# Recognizing a bacterial DUF2283 protein with an antibody Fv

One glutamate on a strand of the target, a bacterial DUF2283 domain-containing protein, meets the starting antibody in three ways: it lies against a phenylalanine, pairs with an arginine and hydrogen-bonds to a tyrosine.

Target: MQITYDREVDALYIRFLKATVTTREVAEGIAVDYAADGRVAGIEILDANKRLKDLEVLRHVVFEETGPDTSTPT

Starting design: VH: EVQLVESGGGVVQPGGSLRLSCVASGFFFRYHHMNWVRQAPGKGLEWVAFVMLKGVKTYYAESVRGRFTISRDDSKNTVFLQMDSLRPEDTAIYYCAKDQWGAAARPRGFQLDHWGQGTLVTVSS VL: QSALTQPASVSGSPGQSITISCTGTSSDVENLDYASWYRQHPGEAPKAIIFDVSVRPSGISNRFSGSKFGNTASLTISGLQAEDEADYYCAAVTSSNQLLFGGGTKVTVL

Folding the sequences together gives this model.
Amino acid sequence: MQITYDREVDALYIRFLKATVTTREVAEGIAVDYAADGRVAGIEILDANKRLKDLEVLRHVVFEETGPDTSTPT
Amino acid sequence: EVQLVESGGGVVQPGGSLRLSCVASGFFFRYHHMNWVRQAPGKGLEWVAFVMLKGVKTYYAESVRGRFTISRDDSKNTVFLQMDSLRPEDTAIYYCAKDQWGAAARPRGFQLDHWGQGTLVTVSS
Amino acid sequence: QSALTQPASVSGSPGQSITISCTGTSSDVENLDYASWYRQHPGEAPKAIIFDVSVRPSGISNRFSGSKFGNTASLTISGLQAEDEADYYCAAVTSSNQLLFGGGTKVTVL
């Protein structure tokens, strides 16, 4: 996964896979890039400073696997 | 269906001006960079100009820098090419072309996935 | 001279494979990692065939493939058909944010 921010455009891009894409807006200033097979290739956020209000979130990325642990019933 | 429709071509004398328009439909225009590419009669393709989404950056071929201005109006899904101080060597079919990539997808820009049918500009006395 | 060099013409018989080369000839075109290819039938607008060296846009036959070795990008057309007769242009981006097209290659199907 690659996250890029373009200061000149004020646009954020999250890339999940390298493919040719079709871009579809899902909300104002937020679009999803789909690969030909329908997988999500990326997410585009325009006017990122306004929409995220604090780009500091890009400095604190945490990945956690959550959900019920079904391996040890009580 | 992605469609790009150029207009504004015509015959003009050297030193004259023309403004080309390209109306886009079938995609979310404001998420994509846009380009103009020209082809002189019997010649190959020559890139002319690039406009980034939101119009923040523009790039020009050296042959047109200072004479041509690319711009966009996202509310009308339209790209413009203002051509001033026209010369005979500017005679060509001018194509509008959509970039596959938009927002922050550098350096992958200039991947021209859809092209219009072009508009003819003739510069002659 | 063009900074991207293509052969002026390439020909082949139906069913054969042909390859079109595209070689960068200046320091400004040192890296063809984002090379693209466009096909143009007579009287028509160009159509994208290959992006990013080897990625086919939707609707492009798998008979078209792209590759890169060093400073040369290649377009290969397998199973050559009459409809493949067209002009083919490679393109690359310079370090100064210029898009350059090669001079074009006329493909003839014998």
């Amino acid at each position: 996964m690659q996250i890029t921010y373009d200061r000149e455009v004020d646009a954020l891009y999250i890339r999940f896979l390298k493919a040719t894409v079709t871009t579809r807006e899902v909300a104002e200033g937020i679009a999803v890039d789909y690969a030909a097979d329908g997988r999500v290739a990326g997410i585009e956020i325009l006017d990122a400073n306004k929409r995220l209000k604090d780009l500091e979130v890009l400095r604190h990325v945490v990945f956690e696997e959550t959900g019920p642990d079904t391996s040890t019933p009580t | 269906e992605v469609q790009l429709v150029e207009s504004g071509g015509g015959v003009v004398q050297p030193g004259g001006s023309l403004r080309l328009s390209c109306v886009a439909s079938g995609f979310f225009f404001r998420y994509h960079h846009m380009n103009w590419v020209r082809q002189a009669p019997g010649k190959g393709l020559e890139w002319v100009a690039f406009v980034m989404l939101k119009g923040v950056k523009t790039y020009y071929a050296e042959s047109v820098r200072g004479r041509f201005t690319i711009s966009r109006d996202d509310s009308k899904n339209t790209v413009f090419l203002q051509m001033d101080s026209l010369r005979p060597e500017d005679t060509a079919i001018y194509y509008c072309a959509k970039d596959q990539w938009g927002a922050a997808a550098r350096p992958r820009g200039f991947q021209l996935d859809h092209w219009g049918q072009g508009t003819l500009v003739t510069v002659s006395s | 001279q063009s900074a991207l060099t293509q052969p002026a013409s390439v020909s082949g018989s139906p069913g054969q494979s042909i390859t079109i080369s595209c070689t960068g000839t200046s320091s400004d075109v040192e890296n063809l990692d984002y090379a693209s290819w466009y096909r143009q039938h007579p009287g028509e607008a160009p159509k994208a065939i290959i992006f990013d060296v080897s990625v086919r846009p939707s609707g492009i036959s798998n008979r078209f493939s792209g590759s890169k070795f060093g400073n040369t990008a290649s377009l290969t057309i397998s199973g050559l058909q009459a409809e493949d007769e067209a002009d083919y242009y490679c393109a690359a981006v310079t370090s100064s944010n210029q898009l350059l097209f090669g001079g074009g290659t006329k493909v003839t199907v014998l």

All structures here are computed, and every binding outcome is a prediction drawn from them, not a measurement. Numbering runs sequentially along each chain. Antibody residues are marked VH or VL, and unmarked residues belong to the target. Each variant is built on, and compared with, the best design so far, called the working design.

## The three VH loops

Variant 1 combines VH Phe28Gln, Arg30Met and His32Thr. The phenylalanine rests on Arg24 and Glu25, the arginine forms a salt bridge with Glu25, and the histidine grazes Thr23. The mutations are predicted to diminish binding. No reliable pose emerges, perhaps because Glu25 loses two partners at once.

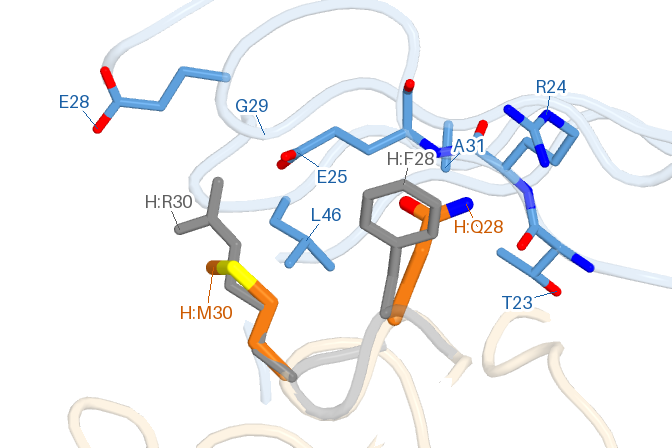
VH Phe28Gln and Arg30Met are overlaid on the earlier pose near Arg24 and Glu25, with old side chains gray, new ones orange and target residues blue. Here and below, any dashes link polar atoms that lie close in one sampled model; only those that persist from model to model count as bonds in the text.

Variant 2 pairs VH Leu53Gly with VH Arg106Tyr. The leucine touches Val9, while the arginine has no steady partner. Predicted binding diminishes, and the pose is uncertain. Glycine may sacrifice a nonpolar contact and loosen the loop.

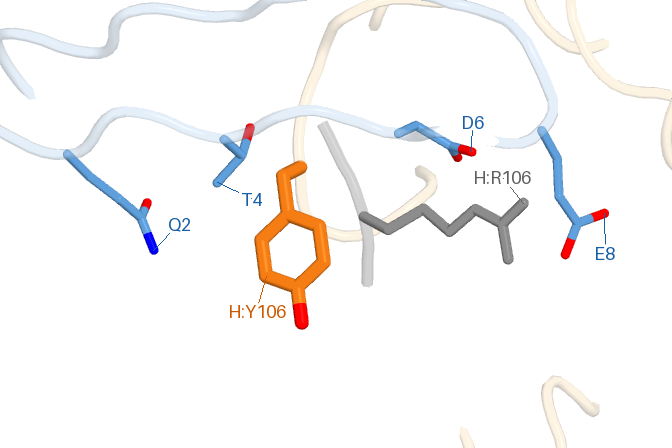
VH Arg106Tyr is shown with Gln2, Thr4 and Asp6.

In variant 3, VH Arg30Tyr, Ala103Glu and Ala104Gly replace Glu25's charged partner and two alanines whose backbones hydrogen-bond to Glu44 and Thr4, respectively. This set is predicted to diminish binding. Without a dependable pose, a lost salt bridge and repulsion from Glu44 are only plausible causes.

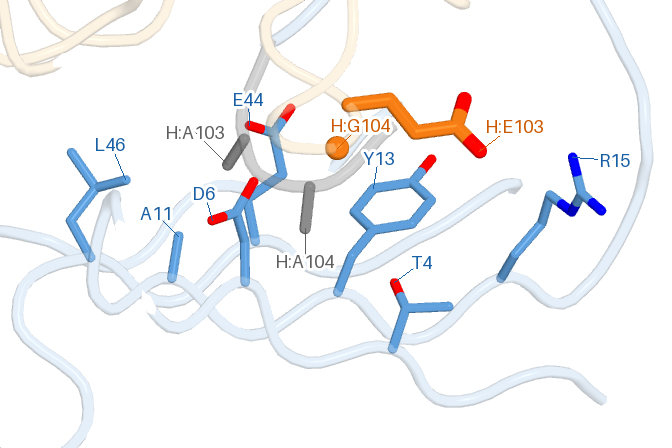
VH Ala103Glu and Ala104Gly are overlaid on the earlier pose near Thr4 and Glu44.

Variant 4 carries VH Trp101Pro, Ala104Phe and Pro107Asp. The tryptophan lies against Tyr13 and Val21, the alanine bonds to Thr4, and the proline makes no lasting contact. Together the mutations are predicted to boost binding greatly, and all enter the working design. VH Pro101 meets Val21 and Glu44, the VH Gly102 backbone gains a hydrogen bond to Glu44, and VH Phe104 spreads across Arg15, Val21, Asp33, Ala41 and Gly42. VH Asp107 finds no partner. Ring burial and a stiffer loop probably help, though their contributions cannot be separated.

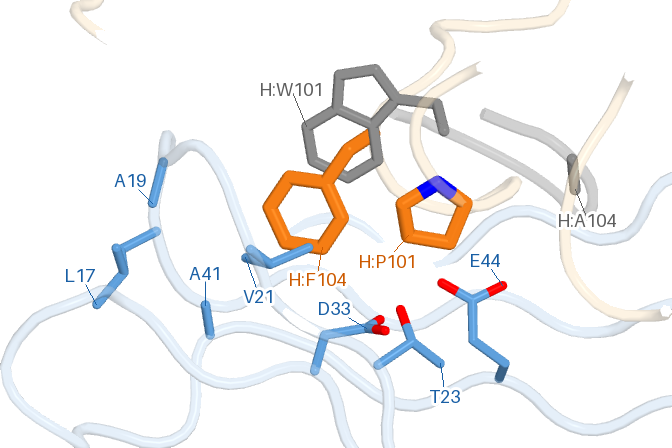
VH Ala104Phe and Trp101Pro appear near Val21, Asp33 and Glu44, with the old binder overlaid on the new pose.

## CDR-H3 and the surface around Glu44

Variant 5 introduces VH Pro101Gln, VH Ala103Pro and VL Arg56Gln. The original proline contacts Val21 and Glu44, the alanine touches Tyr13 and bonds to Glu44, and the arginine skims Thr20. Modelled binding is diminished. All three replacements make only glancing contact, and both backbone bonds to Glu44 disappear. Proline lacks an amide hydrogen, which may make it unsuitable at VH 103.

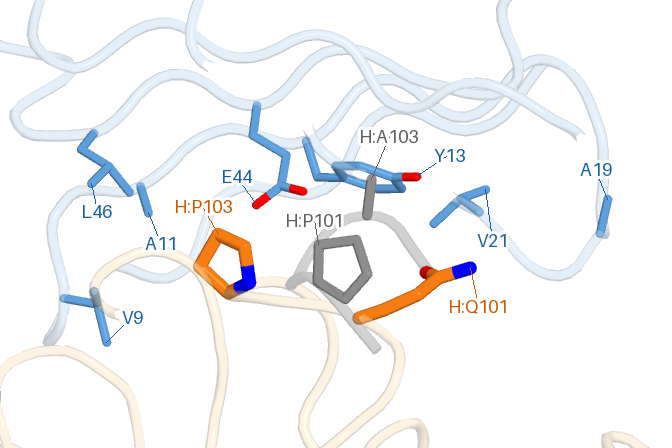
VH Ala103Pro and Pro101Gln appear near Tyr13, Val21 and Glu44, with the old binder overlaid on the new pose.

Variant 6 makes VH Tyr31Arg, VH Pro101Tyr and VL Arg56Lys. The original tyrosine nestles among Thr23, Ala31, Glu44 and Leu46, hydrogen-bonding to Glu25 and the backbone of Gly29 and Ile30. The proline and arginine sit as before. The combination is predicted to diminish binding sharply. In an altered pose, VH Arg31 pairs with Glu44, while the other replacements lack steady contacts. A new salt bridge apparently cannot repay the lost packing and hydrogen bonds.

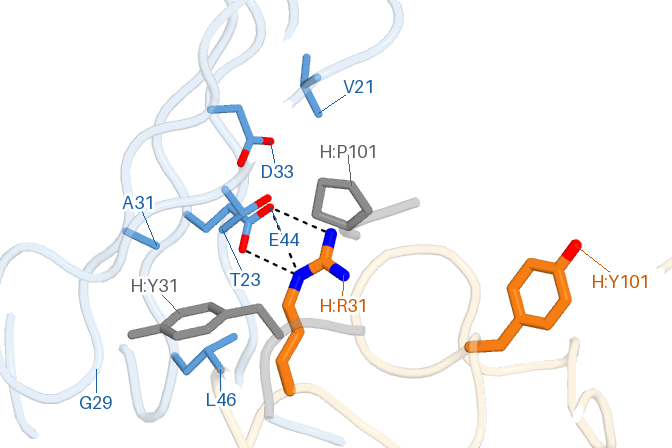
VH Tyr31Arg and Pro101Tyr are shown with Val21, Glu44 and Leu46.

## The flanks at Val9, Ala19 and Glu25

Variant 7 brings VH Leu53Ile, VH Lys57Arg and VL Val55Leu. The leucine touches Val9, the lysine pairs with Glu8, and the valine meets Lys18 and Ala19. These mutations are predicted to boost binding and are carried forward. The new residues keep Val9, Glu8 and Ala19, respectively, so the contacts do not explain the gain.

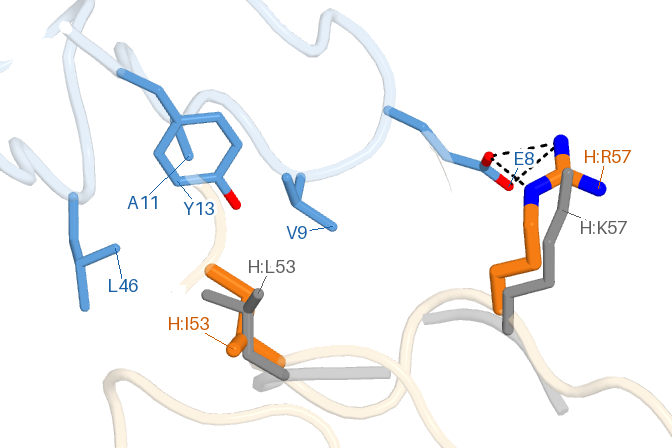
VH Leu53Ile and Lys57Arg are shown with Glu8 and Val9.

Variant 8 has VH Arg30Lys and Val56Asn. The arginine pairs with Glu25 and touches Leu46, near the like-charged Arg51, while the valine contacts Glu8 and Val9. Predicted binding is essentially unchanged, and neither mutation is kept. The lysine bridges Glu25 and Glu28, and the asparagine bonds to the Glu8 backbone, suggesting an even trade.

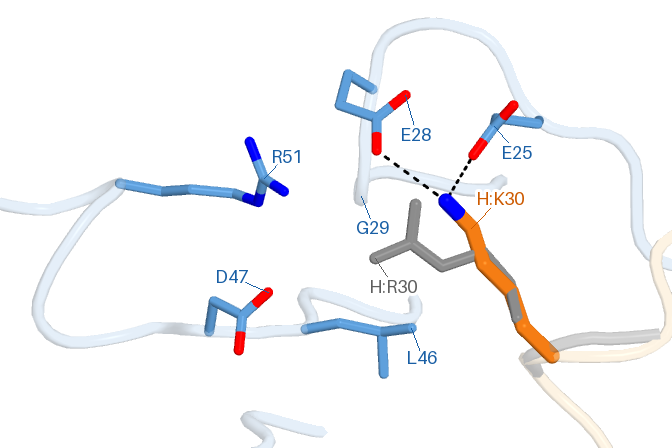
VH Arg30Lys is shown with Glu25, Glu28 and Arg51.

In variant 9, VH Ile53Ala, VL Leu55Phe and VL Ser58Thr alter residues touching Val9, Ala19 and, faintly, Thr20. Binding is predicted to diminish greatly. The phenylalanine covers Lys18 and Ala19 and the threonine reaches Ala36, but the alanine hardly reaches Val9, and VH Gln100 loses its bond to the Val21 backbone. These losses may outweigh the added VL contacts.

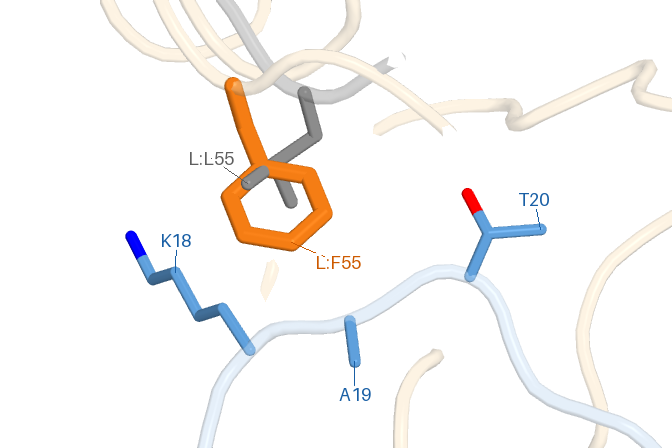
VL Leu55Phe is shown with Lys18, Ala19 and Thr20.

Variant 10 joins VH Phe28Met, VH Arg30Tyr and VL Arg56Tyr. Both original VH residues engage Glu25, and the VL arginine brushes Thr20. The prediction is diminished binding. The methionine keeps Glu25 but loses Arg24, VH Tyr30 retains only Leu46, and VL Tyr56 remains marginal. The missing salt bridge is a likely contributor.

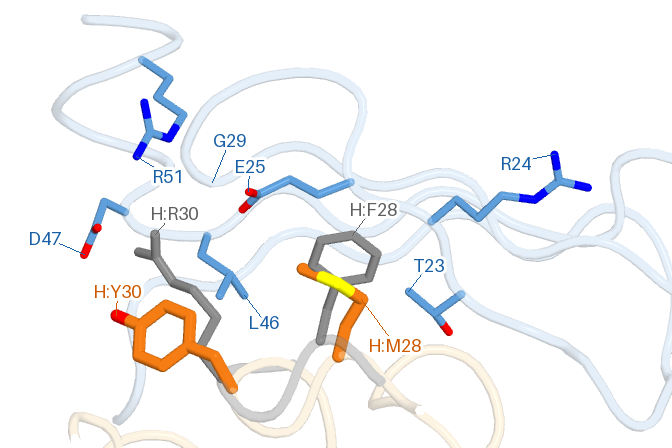
VH Arg30Tyr and Phe28Met are shown with Arg24, Glu25 and Leu46.

## The acidic rim and the central strands

Variant 11 contains VH Arg57Asn, VH Pro101Val and VL Leu55Ile. The arginine pairs with Glu8, the proline fits against Val21, Asp33 and Glu44, and the leucine touches Ala19. The set is predicted to diminish binding steeply. Isoleucine preserves its contact, but asparagine offers Glu8 only a hydrogen bond and valine merely grazes Val21. VH Gly102 also releases Glu44, suggesting that proline helps position the loop.

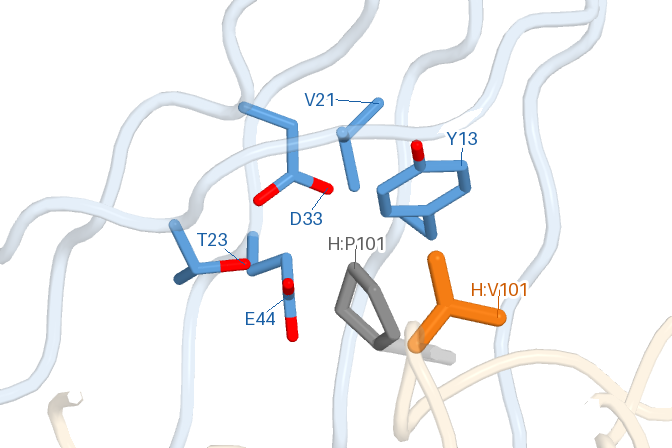
VH Pro101Val is shown with Val21, Asp33 and Glu44.

Variant 12 applies VH His32Thr, Arg57His and Pro101Asn to the histidine beside Thr23 and the same arginine and proline. Expected binding diminishes greatly. The threonine has no stable contact, the new histidine hydrogen-bonds to Glu8, and the asparagine shifts to Thr23. Lost charge and lost proline packing could both contribute.

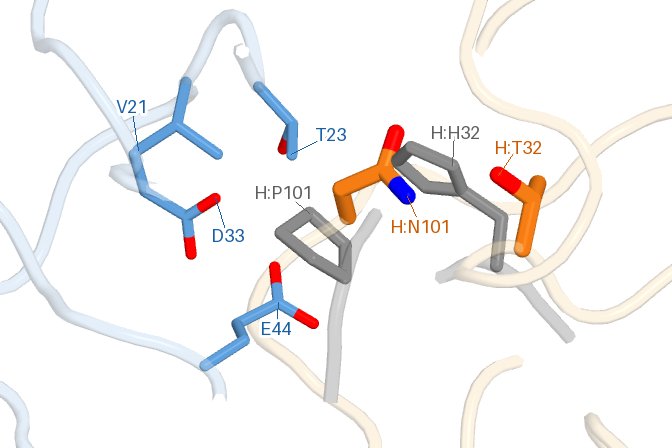
VH Pro101Asn and His32Thr are shown with Val21 and Thr23.

Variant 13 combines VH Arg30Tyr, VH Lys54Leu and VL Leu55Ser. The arginine pairs with Glu25, the lysine with Asp47 while bonding to the Val9 backbone, and the leucine rests on Ala19. These changes are predicted to diminish binding severely. No trustworthy pose results, possibly because two positive charges facing acidic residues are removed together.

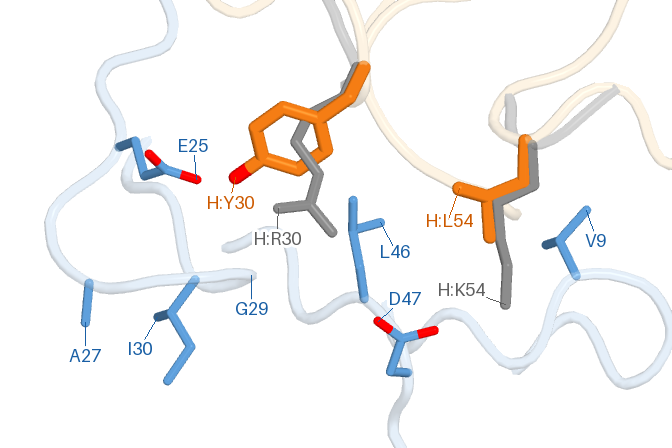
VH Arg30Tyr and Lys54Leu are overlaid on the earlier pose near Val9, Glu25 and Asp47.

Variant 14 exchanges rings through VH Tyr31His and Phe104Tyr. The original tyrosine bonds to Glu25, Gly29 and Ile30, and the phenylalanine covers the patch around Val21 and Ala41. Greatly diminished binding is predicted. The histidine bonds to Glu25 and Glu44 but loses the backbone bonds, and VH Tyr104 touches only Tyr13. The shorter ring may lack reach, and the added hydroxyl may fit the old patch poorly.

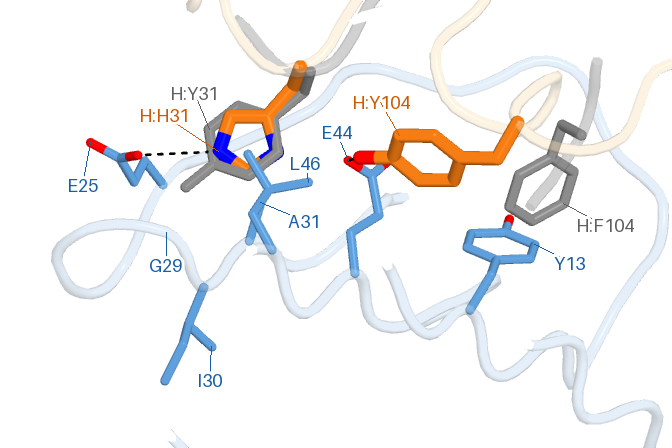
VH Tyr31His and Phe104Tyr are shown with Tyr13, Glu25 and Glu44.

Variant 15 makes VH Ile53Val, Pro101Met and Ala103Ile. The isoleucine touches Val9, while the proline and alanine both engage Glu44. The mutations are predicted to diminish binding strongly. Valine adds Leu46, methionine meets Tyr13 and Val21, and VH Ile103 moves to Ala11. The backbone bonds to Glu44 vanish and VH Phe104 leaves Arg15 and Val21, so added bulk probably displaces the loop.

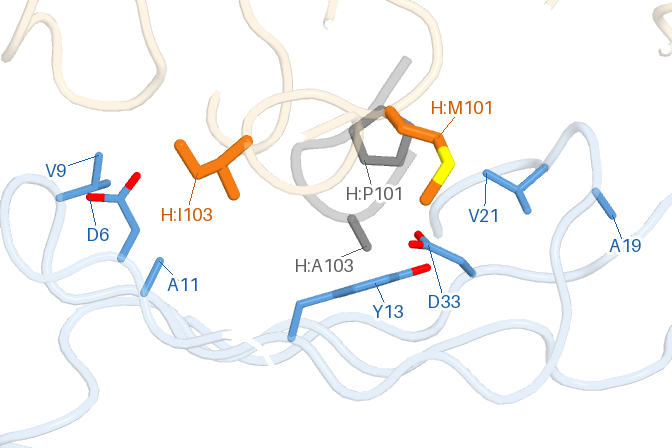
VH Ala103Ile and Pro101Met appear near Ala11, Tyr13 and Val21, with the old binder overlaid on the new pose.

## The target loops at Val9 and Thr20

Variant 16 pairs VH Met52Asp with VL Pro57Leu, at residues touching Val9 and Thr20, respectively. The pair is predicted to boost binding and joins the working design. Both replacements keep those partners, while VH Arg57 gives up its salt bridge to Glu8 and is paired with Asp6. The contacts offer no clear reason for the gain.

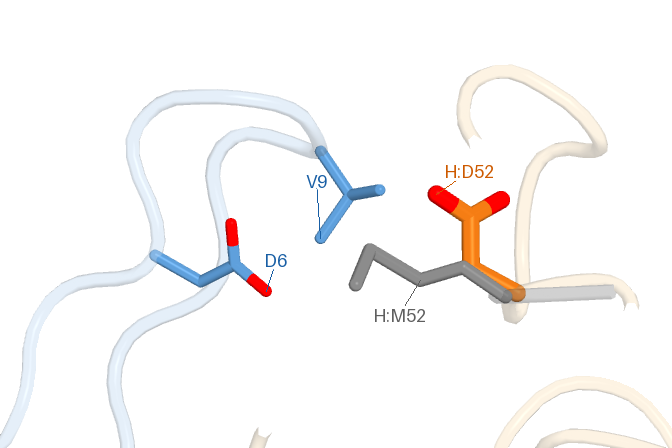
VH Met52Asp is shown with Asp6 and Val9.

## The assembled interface

Variant 16 is the best design overall, with predicted binding far above that of the start. It carries VH Met52Asp, Leu53Ile, Lys57Arg, Trp101Pro, Ala104Phe and Pro107Asp, with VL Val55Leu and Pro57Leu.

Final design: VH: EVQLVESGGGVVQPGGSLRLSCVASGFFFRYHHMNWVRQAPGKGLEWVAFVDIKGVRTYYAESVRGRFTISRDDSKNTVFLQMDSLRPEDTAIYYCAKDQPGAFARDRGFQLDHWGQGTLVTVSS VL: QSALTQPASVSGSPGQSITISCTGTSSDVENLDYASWYRQHPGEAPKAIIFDVSLRLSGISNRFSGSKFGNTASLTISGLQAEDEADYYCAAVTSSNQLLFGGGTKVTVL

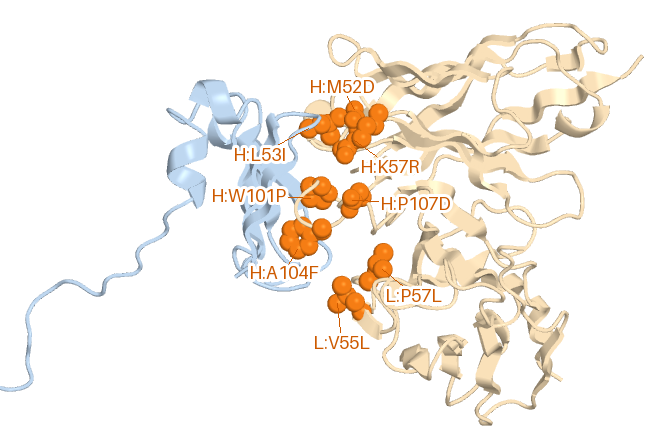
The whole complex shows the target in pale blue and the binder in pale orange, with mutated side chains as orange spheres.

The predictions favor two aromatic anchors: VH Tyr31, bonded to Glu25 and the nearby backbone, and VH Phe104, lying across the Val21 patch. They also favor proline at VH 101 followed by small residues whose backbones can bond to Glu44. Around this center, they prefer positive side chains at VH 30, 54 and 57 facing the target's acids, isoleucine at VH 53 against Val9, and leucines at VL 55 and 57 beside Ala19 and Thr20.

Changes to avoid are neutralizing those charges, shrinking VH 53, enlarging VH 103, and replacing the proline or either anchor, even with a similar ring. Because every variant changes several residues, each single-position preference remains an inference.